User: Which surface of this archaeal GTP-binding protein does the 69-residue minibinder cover?

Target: MEIKTPKIDLTFKMCIFGDSHVGKSTLINRYITAKFDHDLKSTLGAAILMKFIETETTRITLQIWDFGGENRFTSLLPSYAQGSSAAIFMCDISNHDSITNIDKWFLKFNEGLNNRDPKFPLIIVGGKLDLEEQRSFNKKDIETIFTVRKEFDYLECSSKTGENVNLLFKTIVDKVLIYRKIKPSIR

Starting binder: DREEREKEALRIAEKQQKKLDKGDMTLDDLGNAAQAKELFKTYSNDPELKKEGKELYDKALDYVKKALQ

This is the structural model for those sequences.
Amino acid sequence: MEIKTPKIDLTFKMCIFGDSHVGKSTLINRYITAKFDHDLKSTLGAAILMKFIETETTRITLQIWDFGGENRFTSLLPSYAQGSSAAIFMCDISNHDSITNIDKWFLKFNEGLNNRDPKFPLIIVGGKLDLEEQRSFNKKDIETIFTVRKEFDYLECSSKTGENVNLLFKTIVDKVLIYRKIKPSIR
Amino acid sequence: DREEREKEALRIAEKQQKKLDKGDMTLDDLGNAAQAKELFKTYSNDPELKKEGKELYDKALDYVKKALQ
């Protein structure tokens, strides 16, 4: 006799932020199939994108808030952070300047969280891995300047070649599931 | 599955419509309205549900734009 168990429905909100020109929008478009709304970013400072993930036991909806890097929208990041399950900071491995503001980004994001838990799911992403020959920093350099969190996951990816793009999102989703004490089932 | 995702979209849309009617919509609610729109677009074969999802999202967006001014 077979017993059917209902699937668990989960929705996770995630914010992706970082300086302009680090390849953030290209990365997101490569991972998701949802329409990218440039007009929304110019008016609200963020785009909302969707990824639907389904396993035998779980249905997950990722709401991805793609925060624009323009200074005029910085004051809105705390509002966009509300209700978030995870944060993704994106930088460009070929451009050292792209990591220098990492504390500023996370401090602003954290203003919007009700909970300042040091275990809150986050990941630092070094984009443009296809430009390895022009590398300007590594994880140790980030560890030197990032003071908001002492322990963090770091991954490098290329939106151009697709390297590690799926791994990035799998990693952050797994961190959210672990943080919420939900057994990971998407591996 | 497809039917389950459509039912999910209906439940989300009903909740978000009530919040919009009460003038009680937040940025999180805009995200949920966007979710309902995309679920209808992806999983529903009913053009009226797709239209209703788009209309809900458009109204939610307009509400939030005005609230942020």
């Amino acid at each position: 006799m077979e017993i059917k168990t209902p699937k668990i429905d989960l929705t996770f909100k995630m914010c992706i932020f970082g300086d302009s020109h680090v390849g953030k929008s290209t990365l997101i478009n490569r991972y998701i199939t949802a329409k990218f709304d440039h007009d929304l970013k110019s008016t609200l400072g963020a785009a909302i994108l969707m990824k639907f993930i389904e396993t035998e036991t779980t249905r997950i909806t990722l709401q991805i808030w793609d925060f624009g890097g323009e200074n005029r929208f910085t004051s809105l990041l705390p509002s966009y952070a509300q209700g978030s399950s995870a944060a993704i900071f994106m930088c460009d491995i070929s451009n050292h300047d792209s990591i220098t503001n990492i504390d500023k980004w996370f401090l602003k994001f954290n203003e919007g969280l009700n909970n300042r838990d040091p275990k809150f799911p986050l990941i630092i992403v070094g984009g443009k891995l296809d430009l390895e020959e022009q590398r300007s920093f590594n994880k140790k350099d980030i560890e030197t300047i990032f003071t908001v969190r002492k322990e963090f996951d770091y991954l490098e990816c290329s939106s151009k070649t697709g390297e590690n793009v799926n791994l990035l999102f799998k990693t952050i989703v797994d961190k959210v599931l672990i943080y919420r004490k939900i057994k990971p089932s998407i591996r | 599955d497809r039917e389950e995702r459509e039912k999910e979209a209906l439940r989300i849309a009903e909740k978000q419509q009530k919040k919009l009617d009460k003038g009680d919509m937040t940025l999180d609610d805009l995200g949920n309205a966007a979710q309902a729109k995309e679920l209808f677009k992806t999983y529903s074969n009913d053009p009226e549900l797709k239209k209703e999802g788009k209309e809900l999202y458009d109204k939610a967006l307009d509400y939030v734009k005005k609230a942020l001014q």

Model: It covers a sheet carrying the target's T11, I48, M50, F52, R59, T61, Q63 and W65, plus neighbouring helical residues such as L44 and Y80. All structures and binding changes here are computed, not measured. Each design is compared with the reference, the best so far, initially the starting binder.

User: Would R5K with N32D be preferred over the reference?

Model: No, the reference is predicted to bind better. In binder helix 1, K5 still touches target R59 but loses arginine's hydrogen bond to T61, perhaps for lack of reach. In helix 2, D32 keeps the bond to target Q63 but adds a charge. Either could be responsible.

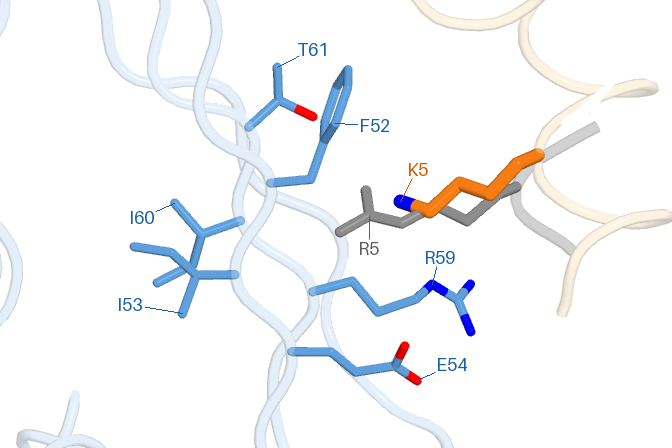
R5K near target R59 and T61, with the old side chain gray, the new orange and target residues blue. Only one of the repeated predictions is pictured each time, with dashes for its possible hydrogen bonds; the discussion ignores those that don't recur across predictions.

User: Which way do L27N and Q35M shift affinity?

Model: Predicted affinity drops sharply, and no reliable pose emerges. In helix 2, L27 packs against target W65, S79 and Y80, while Q35 hydrogen-bonds to T11 and Q63. Asparagine is a poor partner for aromatic rings, and methionine cannot replace those bonds.

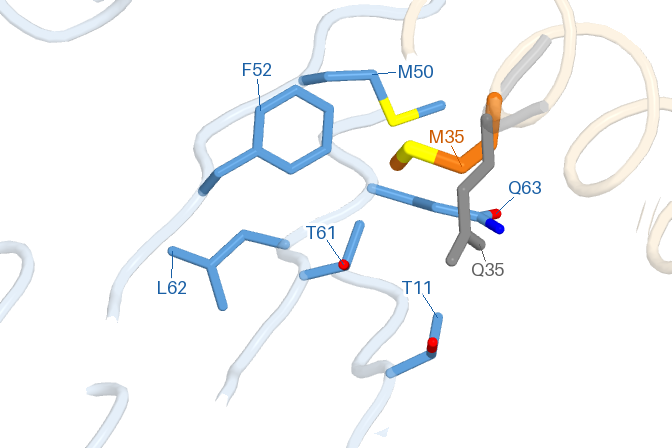
Q35M on the reference pose, near target T11 and Q63.

User: Is E8D with K65E going to bind worse?

Model: Yes, far worse in the prediction, with no dependable pose. Position 8 remains acidic beside target D9. In helix 3, K65 lies against target L44, and glutamate both shortens it and reverses its charge, which may matter.

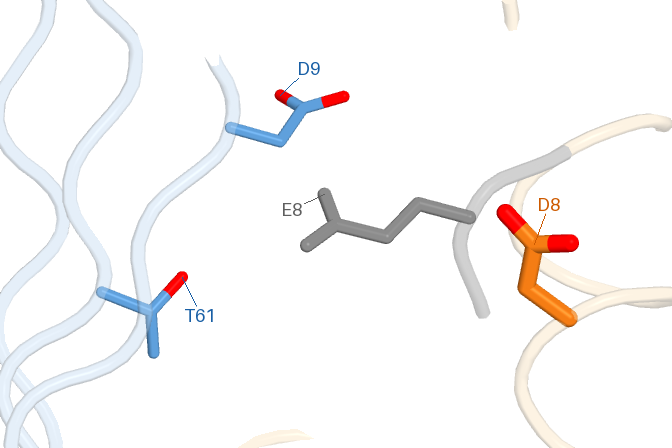
E8D on the reference pose, beside target D9 and T61.

User: Should L27I with E38K go into affinity maturation?

Model: It is optional; predicted binding barely changes, so the reference stays. I27 keeps target W65 and Y80 but loses S79. K38, in helix 2, keeps target M50 and F52 and adds F36, suggesting that its carbon chain matters more than its charge.

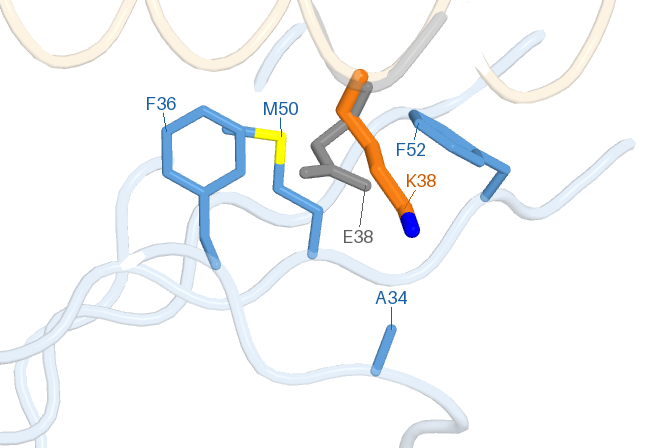
E38K among target F36, M50 and F52.

User: Is E4K with K65A favourable or unfavourable?

Model: Strongly unfavourable for predicted binding, with the pose unresolved. The substitutions remove E4's salt bridge to target R59 and the long side chain touching target L44. Their effects cannot be separated.

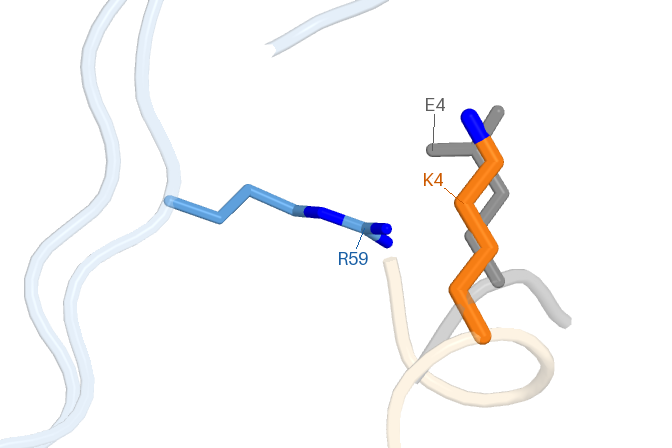
E4K on the reference pose, beside target R59.

User: Does A34Q with K65M outperform the reference?

Model: No, it is predicted to underperform badly, without a credible pose. A34, in helix 2, only grazes target I48 and M50. Every design replacing K65 has now lost its pose, hinting that lysine offers more than bulk, though each carries another substitution.

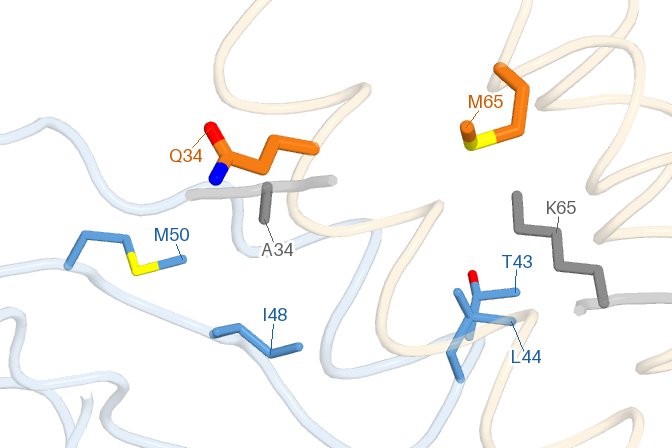
A34Q and K65M with target T43, L44, I48 and M50.

User: Would A34Q with E38Q be preferred?

Model: Yes, it is predicted to bind better and becomes the reference. Q34 packs against target I48 and M50 and hydrogen-bonds to I48's backbone, a good use of a long side chain with an amide tip. Q38 retains target M50 and F52, and binder R5 gains bonds to the target backbone. The new contacts suggest Q34 helps, and K65M now looks the likelier problem in the previous design.

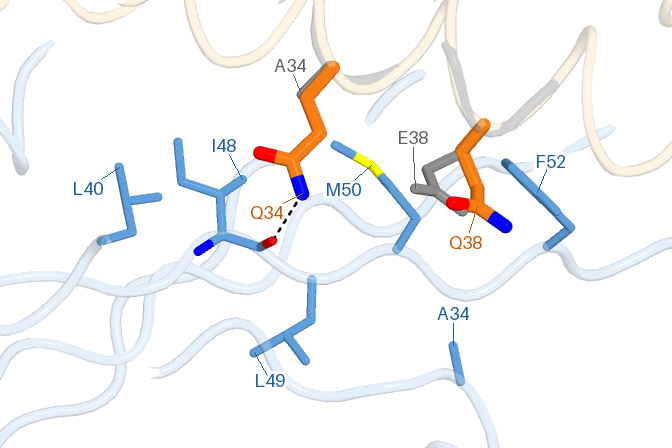
A34Q and E38Q near target I48, M50 and F52.

User: In which direction do Q16V and D28N move affinity?

Model: Neither; predicted affinity is about level, and the reference stays. Position 16, in helix 1, makes no lasting target contact either way. In helix 2, N28 trades a salt bridge with target K13 for hydrogen bonds to K13 and Q82's backbone, apparently an even exchange.

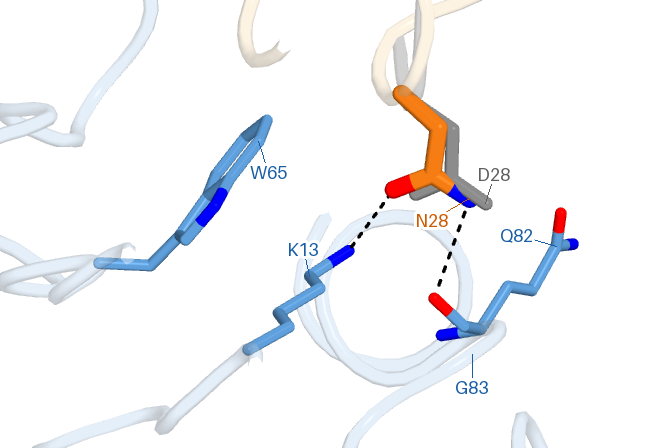
D28N near target K13 and Q82.

User: Will D1L with G31A bind worse?

Model: Yes, much worse in the model. The N-terminal residue loses its salt bridge to target R59. A31, in helix 2, presses on target I48 and W65, which glycine only brushes. The pose shifts and binder L30 loses target I48, so even a methyl group may crowd this spot.

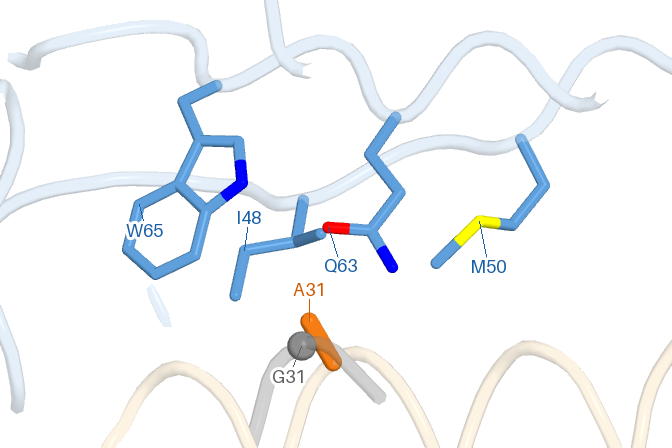
G31A facing target I48 and W65.

User: Should R5L with G31N go forward?

Model: No; it seems to undermine predicted binding severely, leaving the pose uncertain. Leucine cannot make R5's hydrogen bonds to target T61 and the backbone of I53 and I60, while asparagine probably crowds position 31.

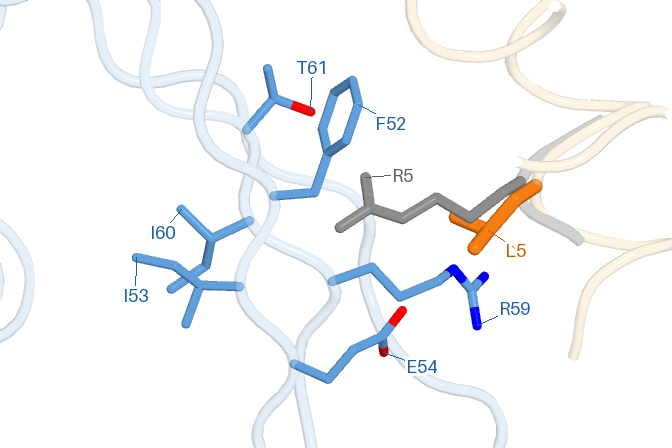
R5L on the reference pose, near target I53, I60 and T61.

User: How favourable is L30M with G31L?

Model: It is predicted to be very unfavourable, with no trustworthy pose. Methionine could plausibly mimic L30's packing on target I48, so suspicion falls on L31. All three replacements of glycine fare badly, though none comes alone.

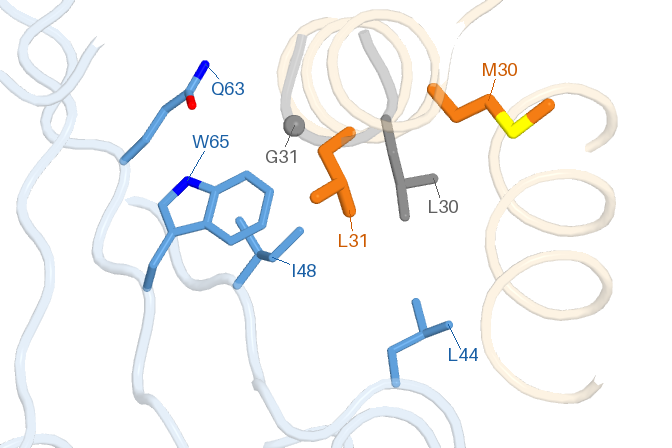
L30M and G31L on the reference pose, near target I48 and W65.

User: Does R5W with A9G beat the reference?

Model: Yes, it is predicted to outperform it and becomes the new reference. W5 gives up arginine's hydrogen bonds but packs on target F52, I53 and R59 and bonds to E54. A broad ring may suit this patch, and it puts no positive charge beside R59. Position 9 has no steady target contact, making W5 the likelier contributor.

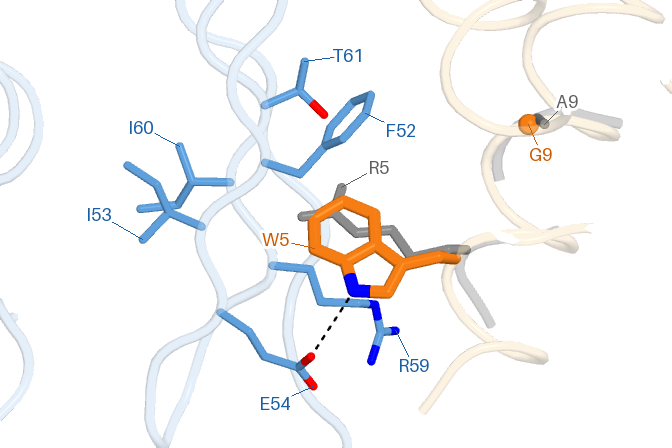
R5W and A9G near target F52, I53, E54 and R59.

User: Would Q38D with Y43L be preferred?

Model: No, the reference is predicted to bind far better, and the variant has no convincing pose. Both helix 2 residues pack against target F52, with Q38 also covering M50. Shortening one and removing the other's ring probably uncovers this hydrophobic patch.

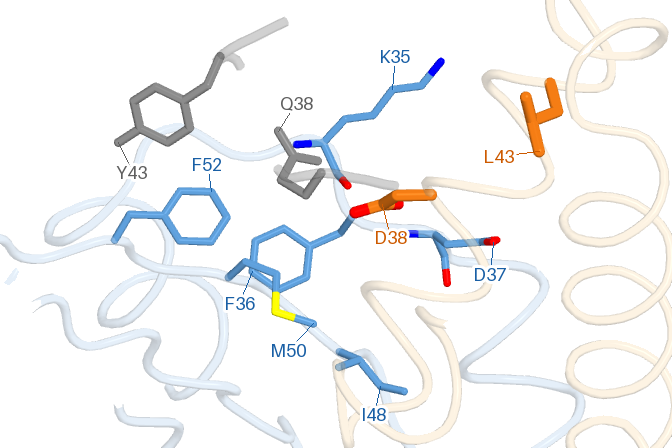
Q38D and Y43L on the reference pose, near target M50 and F52.

User: Where do E8Q and Q35K take affinity?

Model: Steeply downward, the model predicts. Q8 sheds the like charge beside target D9 but hardly touches it. K35 keeps hydrogen bonds to target T11 and T61 but loses Q63, as does binder N32. Glutamine both donates and accepts hydrogen bonds, whereas lysine only donates, which may disrupt this network.

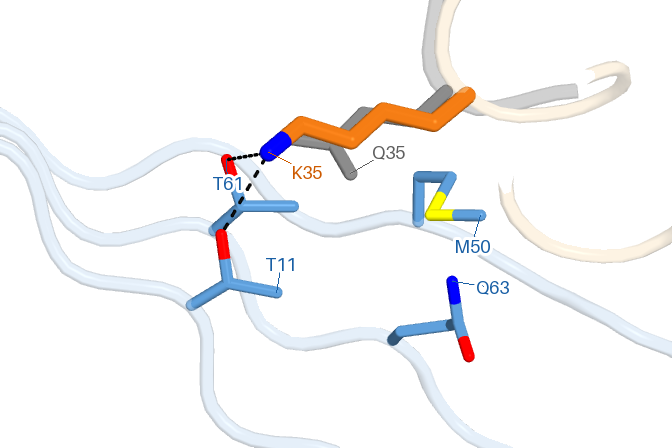
Q35K among target T11, T61 and Q63.

User: Is L27N with Q35R going to bind worse?

Model: Yes, far worse by prediction. N27 keeps only target Y80. R35 bonds only to target T11, and binder N32 again loses Q63. Helix 3 gains packing on target L44, apparently too little to compensate.

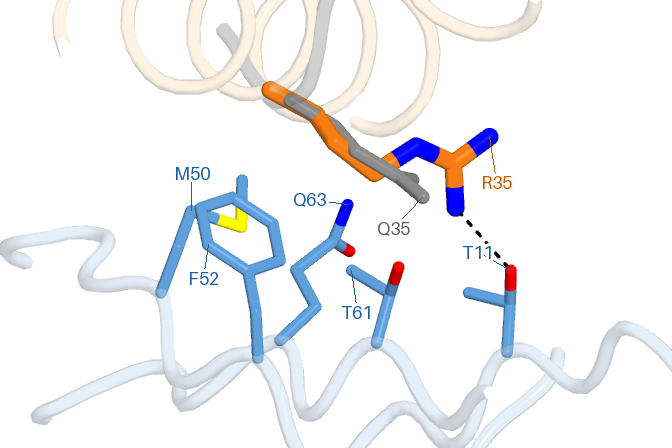
Q35R among target T11, T61 and Q63.

User: Does E4K with L27T belong in affinity maturation?

Model: No; it is expected to weaken binding. K4 still touches target R59 but loses the salt bridge. T27 bonds to target S79's backbone and keeps Y80 but loses W65, unlike the tolerated isoleucine. Either loss could contribute.

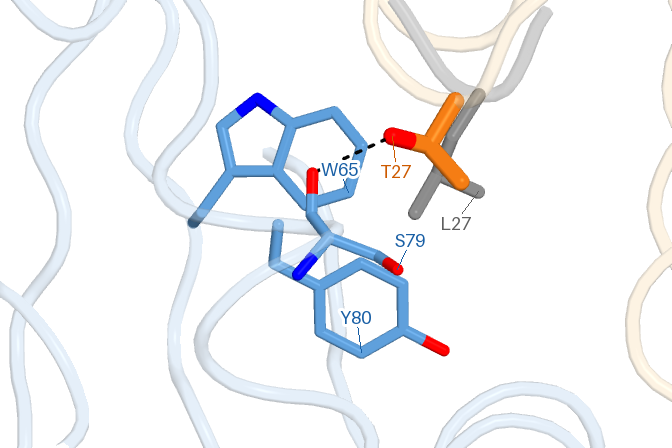
L27T beside target W65, S79 and Y80.

User: Is E8L with D28N favourable or unfavourable?

Model: Favourable for predicted binding, and this design becomes the reference. L8 packs against target D9 without glutamate's repulsion, and binder R11 forms a salt bridge with D9. N28 again bonds to target K13 and Q82. Since D28N looked neutral alongside Q16V, E8L probably drives the gain.

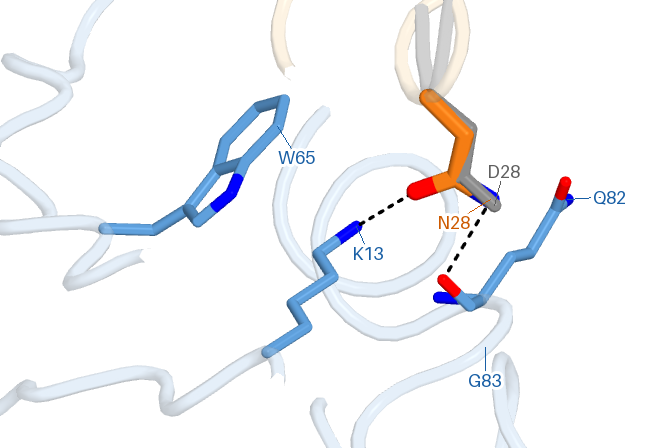
D28N with target K13, W65, Q82 and G83.

User: Does L8K with L61I outperform the reference?

Model: No, it is predicted to underperform. K8 adds a salt bridge to target D9 and a hydrogen bond to T61, while position 61, in helix 3, only skims the target before and after. The contacts do not explain the decline.

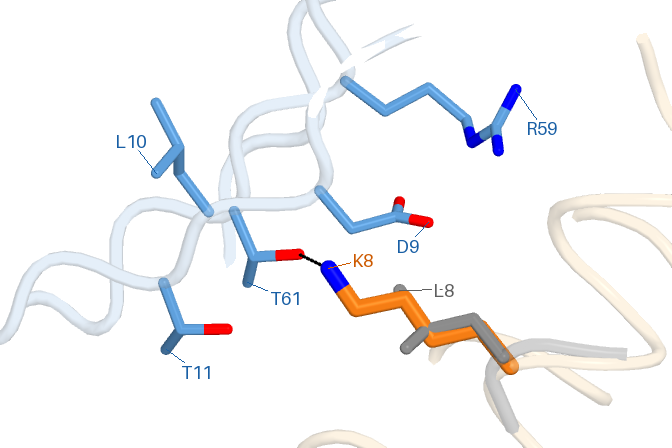
L8K near target D9 and T61.

User: Which design is best overall, and what does this target want?

Model: The best carries R5W, E8L, A9G, D28N, A34Q and E38Q. It has a confidently modelled interface and is predicted to bind far better than the start.

Final binder: DREEWEKLGLRIAEKQQKKLDKGDMTLNDLGNAQQAKQLFKTYSNDPELKKEGKELYDKALDYVKKALQ

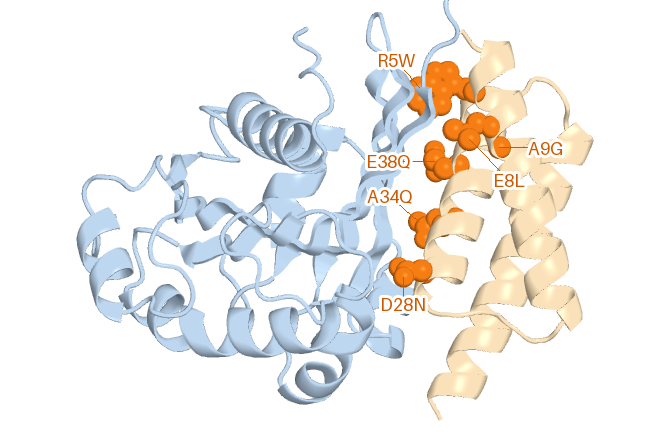
The final complex, target pale blue and binder pale orange, with side chains that differ from the start as orange spheres.

Although the substitutions come in pairs, the predictions favor a consistent pattern. Helix 2 carries most of the interface. It wants a branched hydrophobic residue at 27 by target Y80, glycine at 31, and glutamines at 34 and 35 to bond with the target's I48 backbone, T11, T61 and Q63. A long side chain at 38, with L39 and Y43, covers target F52. Position 28 accepts aspartate or asparagine.

In helix 1, the predictions favor an acid at 4 for target R59, tryptophan at 5 and leucine at 8; in helix 3, they favor keeping K65. They argue against bulk at 31, small polar residues at 27, positive charge at 4 or 35, and shortening 38 and 43 together.